Scientist: The target is a ubiquitin-like domain-containing protein from Emiliania huxleyi.

Its sequence is: MGCTIAVKVVDQDGREDAYIVEMDNSLAPMTDQYCHTRGIGDSSRSTLRFLFDGERVNSHQTPRMLELEDGDCIDVMTEQLGGVEYGSRGDHGADQYSIHTYLP

The starting minibinder is: MLEEEFDEIRERMIKLAQKFLNMLVKKGFSEEDIQEFLNGFVDIMKVFAEAKKEAKEGDDPFEVLEEAMKDASIKSKKAFLKLLEIMKKALSQ

Computed backbone of the complex, before any changes:
């Protein structure tokens, strides 16, 4: 009875990554898969903030705790680096990792 | 009850999507095609969830869903048609 839910992660450019996730499991596998798909390594992962309804999504939270519904969007944002001189290019790499992890 | 009927339809839709996703992987569809399928599916589920909220007791859930798809945004209709195109391609292989 509703053990899974269909959601999206939307980045600041409007790019959408779709997931089918377990209602009672933490969202950590989804955020892990997102980083994997986008080539975001562990050191850069701390710069990401996942938001739902303007509130930060923590790794232990479940879709049920957040009251997610089918079709809901979780926003992902990169924290701004300090306002110092700019010139870095820390964007993602185009890895071969799949985002179509199917459920059991 | 009406809510229980919508929940059952929803569960069947998700199970079908999961089976189809597994078939796309086995047939070697690209990550882009698989993501397009998933995005389209999530858009359809959004239309379904909104239709469920507007349904009233006594309504036929299939008629409510049919009307919701007719009234869906251009984006949602495009996503549904793209999903059907991918399904047709996969089944013809």
């Amino acid at each position: 009875m509703g053990c899974t839910i269909a959601v999206k992660v939307v980045d600041q450019d409007g790019r959408e990554d779709a997931y089918i996730v377990e209602m009672d499991n933490s969202l950590a596998p989804m955020t892990d898969q997102y980083c994997h798909t986008r080539g975001i390594g562990d050191s850069s992962r701390s710069t990401l903030r996942f938001l739902f309804d303007g509130e930060r999504v923590n790794s232990h939270q479940t879709p049920r705790m957040l009251e997610l519904e089918d079709g809901d969007c979780i926003d992902v944002m990169t924290e701004q680096l300090g306002g110092v001189e700019y010139g870095s290019r820390g964007d993602h790499g185009a890895d071969q990792y799949s985002i179509h992890t199917y459920l059991p | 009850m009406l809510e229980e009927e919508f929940d059952e339809i929803r569960e069947r839709m998700i199970k079908l999507a999961q089976k189809f996703l597994n078939m796309l992987v086995k047939k070697g569809f690209s990550e882009e095609d698989i993501q397009e399928f998933l995005n389209g599916f999530v858009d359809i589920m959004k239309v379904f969830a909104e239709a469920k909220k507007e349904a009233k007791e006594g309504d036929d859930p299939f008629e409510v869903l049919e009307e919701a798809m007719k009234d869906a945004s251009i984006k949602s209709k495009k996503a549904f048609l793209k999903l059907l195109e991918i399904m047709k391609k996969a089944l013809s292989q």

Colleague: Every structure and effect here comes from computational prediction, and none is confirmed by experiment.

Scientist: The first step makes L38F and V42I in the binder's helix 2. What happens?

Colleague: Computed binding goes down sharply. Originally L38 rests against target A18 and I20, and V42 against the target strand at A6, V7 and K8. Both replacements are bulkier and may crowd this surface, but the mutant cannot be placed reliably, so that is only an inference.

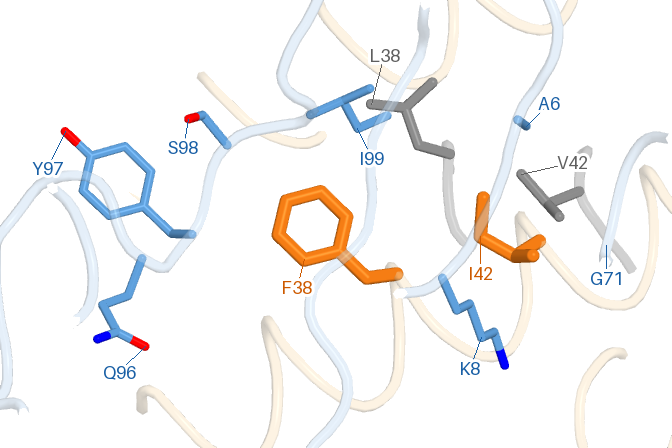
Binder mutations L38F and V42I, with old side chains gray, new ones orange, and target residues including A6, K8 and G71 blue. Here and below, any dashes link polar atoms that lie close in one sampled model; a bond that most other predictions lack is treated as absent in the text.

Scientist: What about N39S and V42A, again from the start?

Colleague: They are predicted to be very harmful. Binder N39 and V42 both touch target K8 beforehand, and afterwards no dependable binding arrangement emerges. Alanine may be too small to fill valine's place, though the two mutations are not separated.

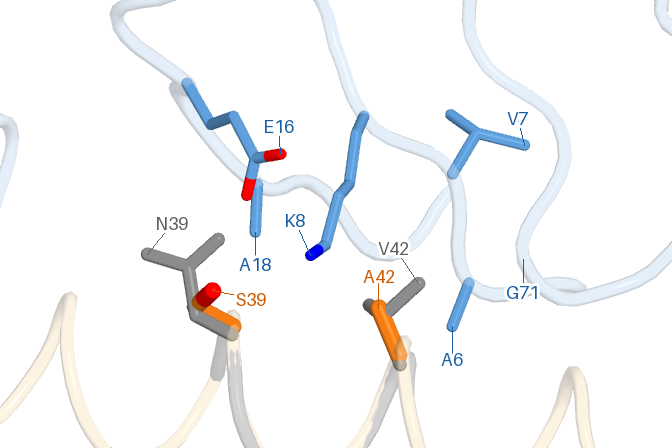
Binder mutations N39S and V42A, with target A6, V7 and K8.

Scientist: And E31K with D43E, in the same helix?

Colleague: The modelled interaction gets much weaker. Binder E31 originally hydrogen-bonds to the backbone of target S98, while binder D43 forms a salt bridge with target K8. One mutation reverses a charge and the other lengthens a side chain. With the mutant's placement uncertain, either could be responsible.

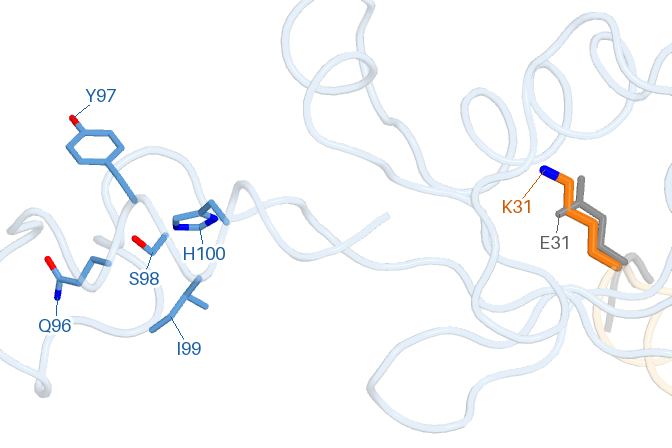
Binder mutation E31K, with target Y97, S98 and I99.

Scientist: Suppose L38F is paired with L21R in helix 1.

Colleague: That is predicted to be harmless but no gain, so the start remains the running best. Binder position 21 loses its contact with target Y102, and F38 keeps target I20 but not A18. Binder Q18 also reaches I20, while N39 leaves target K8. Phenylalanine is tolerated here, which casts suspicion on V42I in the first step.

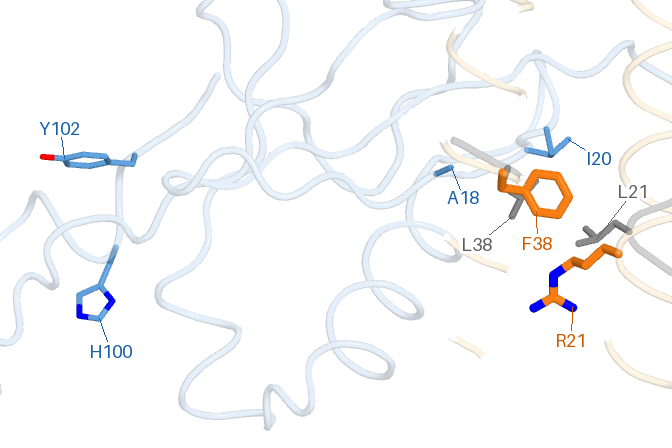
Binder mutations L21R and L38F, with target A18, I20 and Y102.

Scientist: How do L21V and, in helix 2, K46T fare?

Colleague: They are expected to hurt. Binder L21 lies against target Y102 and K46 against target G71. V21 only grazes target I99, H100 and L103, and T46 only grazes D70 and G71. The shorter side chains seem to lack reach, and a new contact between binder Q18 and target I20 does not make up for it.

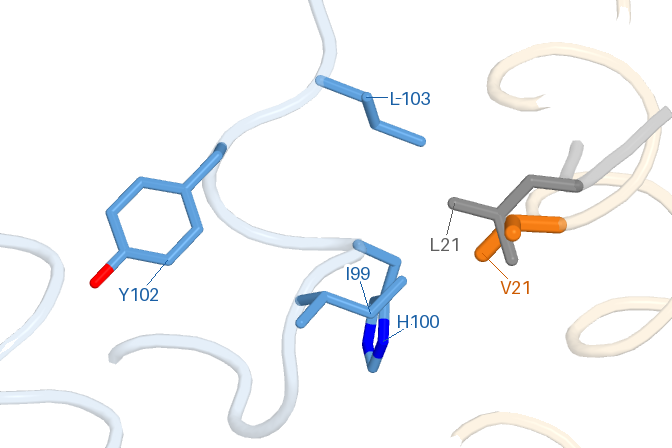
Binder mutation L21V, with target I99, H100, Y102 and L103.

Scientist: What follows from R10Q in helix 1 and K53E in helix 2?

Colleague: Computed binding goes down. Binder R10 has a salt bridge to target D70 and a hydrogen bond to the backbone of target T4, and glutamine keeps neither. K53E turns a salt bridge with target E69 into a meeting of like charges. This acidic loop appears to favor positive partners.

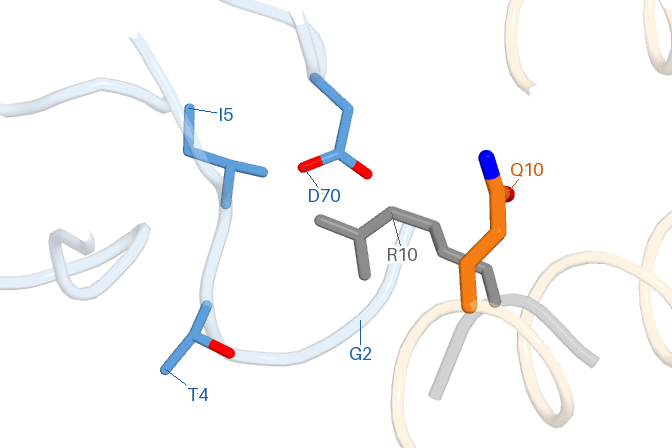
Binder mutation R10Q, with target T4, I5 and D70.

Scientist: Next come I14M in helix 1 and I34V in helix 2.

Colleague: The modelled interaction gets stronger, and this becomes the running best. Binder I14 hardly reaches target T4, whereas the longer, flexible methionine settles against T4, I5 and I20. Binder Q18 also gains a hydrogen bond to T4. Position 34 has no consistent target contact either way, so methionine is the likelier cause, though it is not tested alone.

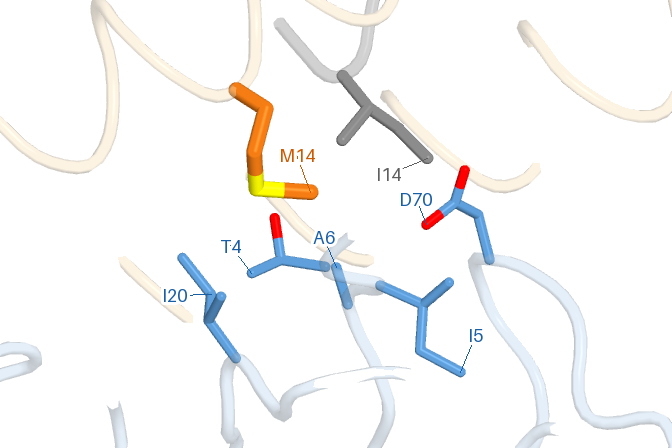
Binder mutation I14M, with target T4, I5 and I20.

Scientist: On that design, what do V34R and Q35D do?

Colleague: They are expected to hurt badly. Binder Q35 lies against target D17 and A18 and hydrogen-bonds to the A18 backbone. Aspartate is shorter, lacks the amide donor and would bring negative charge near D17, while arginine adds bulk next door. These remain guesses, because the mutant has no trustworthy docking.

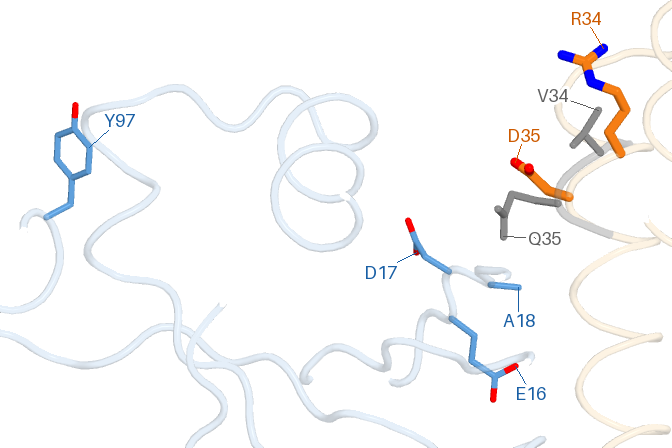
Binder mutations V34R and Q35D, with target E16, D17 and A18.

Scientist: And M14L with M45Y in helix 2?

Colleague: Computed binding goes down steeply. Binder M14 covers target T4, I5 and I20, and M45 meets target A6 and D70. A branched leucine or a broad tyrosine ring may fit less easily than methionine, but the new complex is too uncertain to show it.

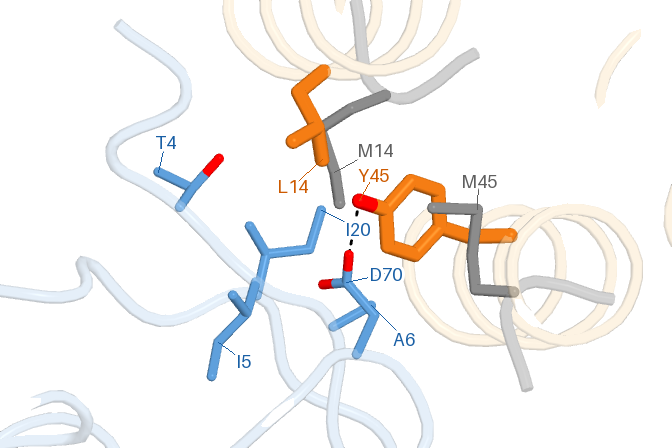
Binder mutations M14L and M45Y, with target T4, A6, I20 and D70.

Scientist: What if N39S comes with F48V, also in helix 2?

Colleague: The modelled interaction is about the same, and neither is kept. Binder S39 hydrogen-bonds to target K8, which asparagine simply touches, and position 48 stays off the interface. Binder Q18 and L38 pick up target I20 and Y19, respectively. Serine's acceptability here suggests that V42A caused the earlier loss.

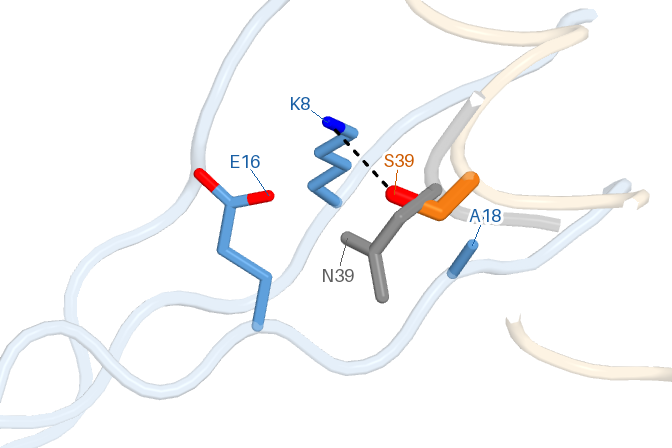
Binder mutation N39S, with target K8, E16 and A18.

Scientist: How about V42L with K75Y in helix 4?

Colleague: That step is predicted to be severely harmful. In the running best, V42 nestles among target A6, V7, K8 and G71, and binder K75 forms a salt bridge with target E16, despite lying near K8. The mutant finds no convincing position. Losing that bridge may matter, but isoleucine, alanine and leucine at 42 all accompany large losses, suggesting a site sized for valine.

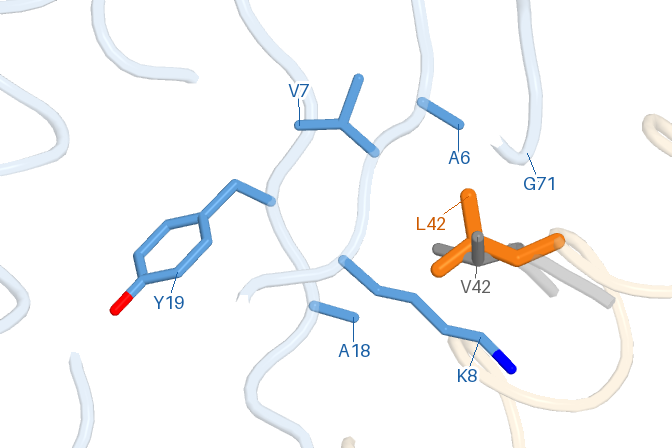
Binder mutation V42L, with target A6, V7, K8 and G71.

Scientist: What do M14A and D43E give?

Colleague: A weaker modelled interaction. Binder A14 only brushes target T4, and binder Q18 and V42 lose their links to target T4 and G71, although R10 gains a hydrogen bond to T4. Binder E43 keeps the salt bridge to target K8 but approaches the negative E16. Lost packing and repulsion could both contribute.

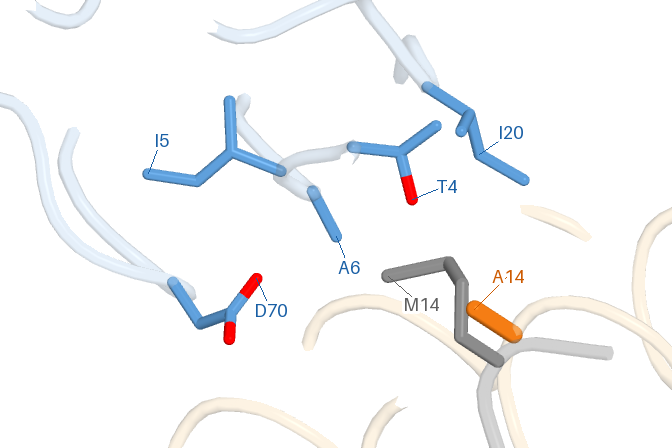
Binder mutation M14A, with target T4, I5 and I20.

Scientist: Then N22Q in helix 1, with K46R?

Colleague: Computed binding goes up, and both join the running best. Binder Q22 reaches target I99, where the shorter asparagine has no lasting contact, and R46 preserves the contact with target G71. Binder V25 also meets I99, and Q18 and L21 meet target L103. Helix 1 seems to engage the target's C-terminal segment better, though either mutation could contribute.

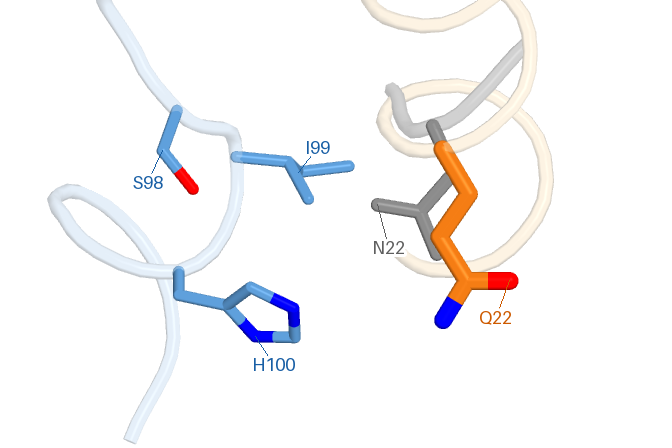
Binder mutation N22Q, with target S98, I99 and H100.

Scientist: What about E31Q and V47T in helix 2?

Colleague: They are predicted to be helpful, and both carry forward. Going into this step, binder E31 hydrogen-bonds to target T37 and Y102. Neutral glutamine keeps the Y102 bond and lies against both Y97 and Y102, so it may suit these aromatic neighbors better. Binder R46 gains a hydrogen bond to the backbone of target G71. Position 47 makes no regular contact, though an indirect effect is possible.

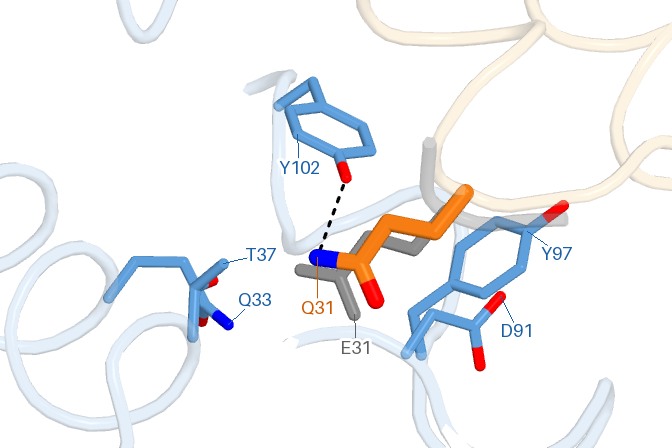
Binder mutation E31Q, with target T37, Y97 and Y102.

Scientist: How does that design take V25E in helix 1 with D43I?

Colleague: The modelled interaction gets far weaker. Binder position 25 loses target I99, and isoleucine at 43 cannot form the salt bridge to target K8. Binder Q18 also parts from target T4 and I20, and V42 from target G71, suggesting a broader loosening.

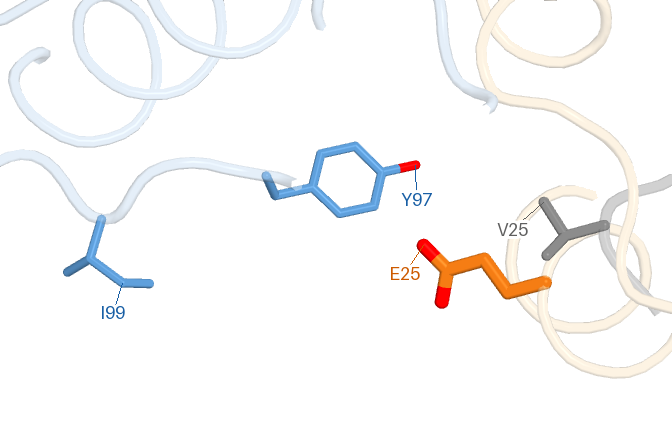
Binder mutation V25E, with target Y97 and I99.

Scientist: And E36T with A49N, both in helix 2?

Colleague: Computed binding is essentially unchanged, so the running best stands. Binder A49 skims target D70, while N49 hydrogen-bonds to target E69. Position 36 stays out of steady contact. The added bond may do little more than replace bonds to water.

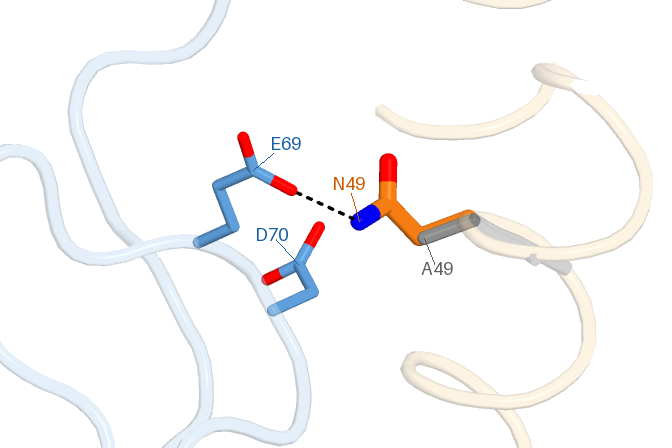
Binder mutation A49N, with target E69 and D70.

Scientist: What happens with K15A and L24M in helix 1?

Colleague: They are expected to hurt. Neither position consistently touches the target before or after, so the contacts do not explain the loss.

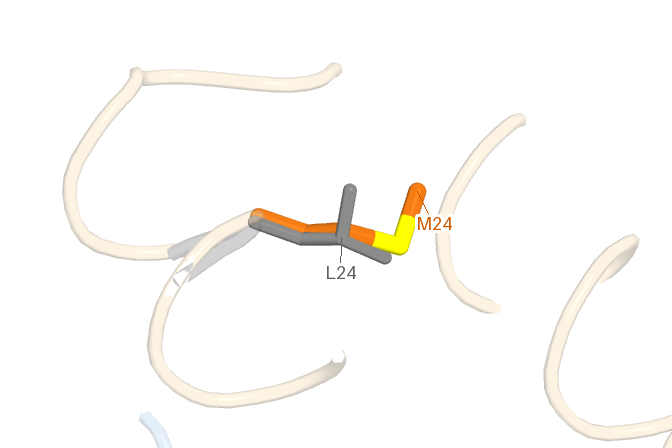
Binder mutation L24M, with no target residue near enough to draw.

Scientist: Suppose Q18K accompanies V25E in that helix.

Colleague: The pair is predicted to be harmless, without improving anything, and is not kept. Binder K18 retains glutamine's hydrogen bond to target T4 and its contacts with I20 and L103. This time binder E25 lies against target S98 and I99 and bonds to the I99 backbone, while R46 loses its bond to target G71. Glutamate can apparently be accommodated, which points to D43I in the earlier loss.

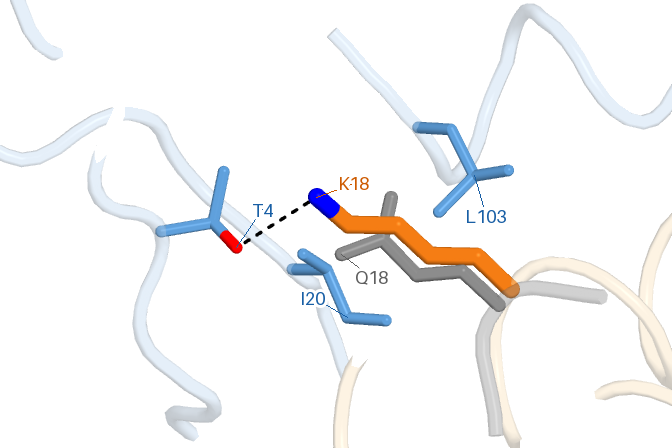
Binder mutation Q18K, with target T4, I20 and L103.

Scientist: Which design is best overall?

Colleague: The one carrying I14M, N22Q, E31Q, I34V, K46R and V47T. Its computed binding is far better than the start's, and its interface is confidently predicted.

Its sequence is: MLEEEFDEIRERMMKLAQKFLQMLVKKGFSQEDVQEFLNGFVDIMRTFAEAKKEAKEGDDPFEVLEEAMKDASIKSKKAFLKLLEIMKKALSQ

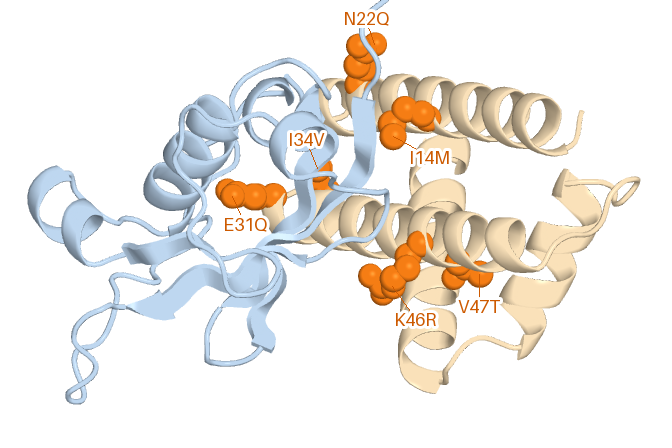
The final complex, with the target pale blue, the binder pale orange and side chains that differ from the start as orange spheres.

Scientist: So what does this target want from a binder?

Colleague: The predictions favor a closely fitted hydrophobic center, with binder M14, L38, F41, V42 and M45 covering the target strands around A6 and I20. Valine looks preferred at 42 and flexible methionine at 14, while Q35 hydrogen-bonds to the backbone of target A18.

Around that center, they favor complementary charges: binder R10 and K53 facing target D70 and E69, binder D43 facing target K8, and binder K75 facing target E16. A long side chain at binder 46 reaches target G71. They also favor covering target Y97, I99, Y102 and L103, using glutamines at binder 18, 22 and 31 alongside L21 and V25.

The changes to avoid are resizing V42, shortening M14, and removing or reversing the salt-bridge charges. An extra hydrogen bond does not guarantee a predicted gain. Because the mutations all come in pairs, each single-position preference remains an inference.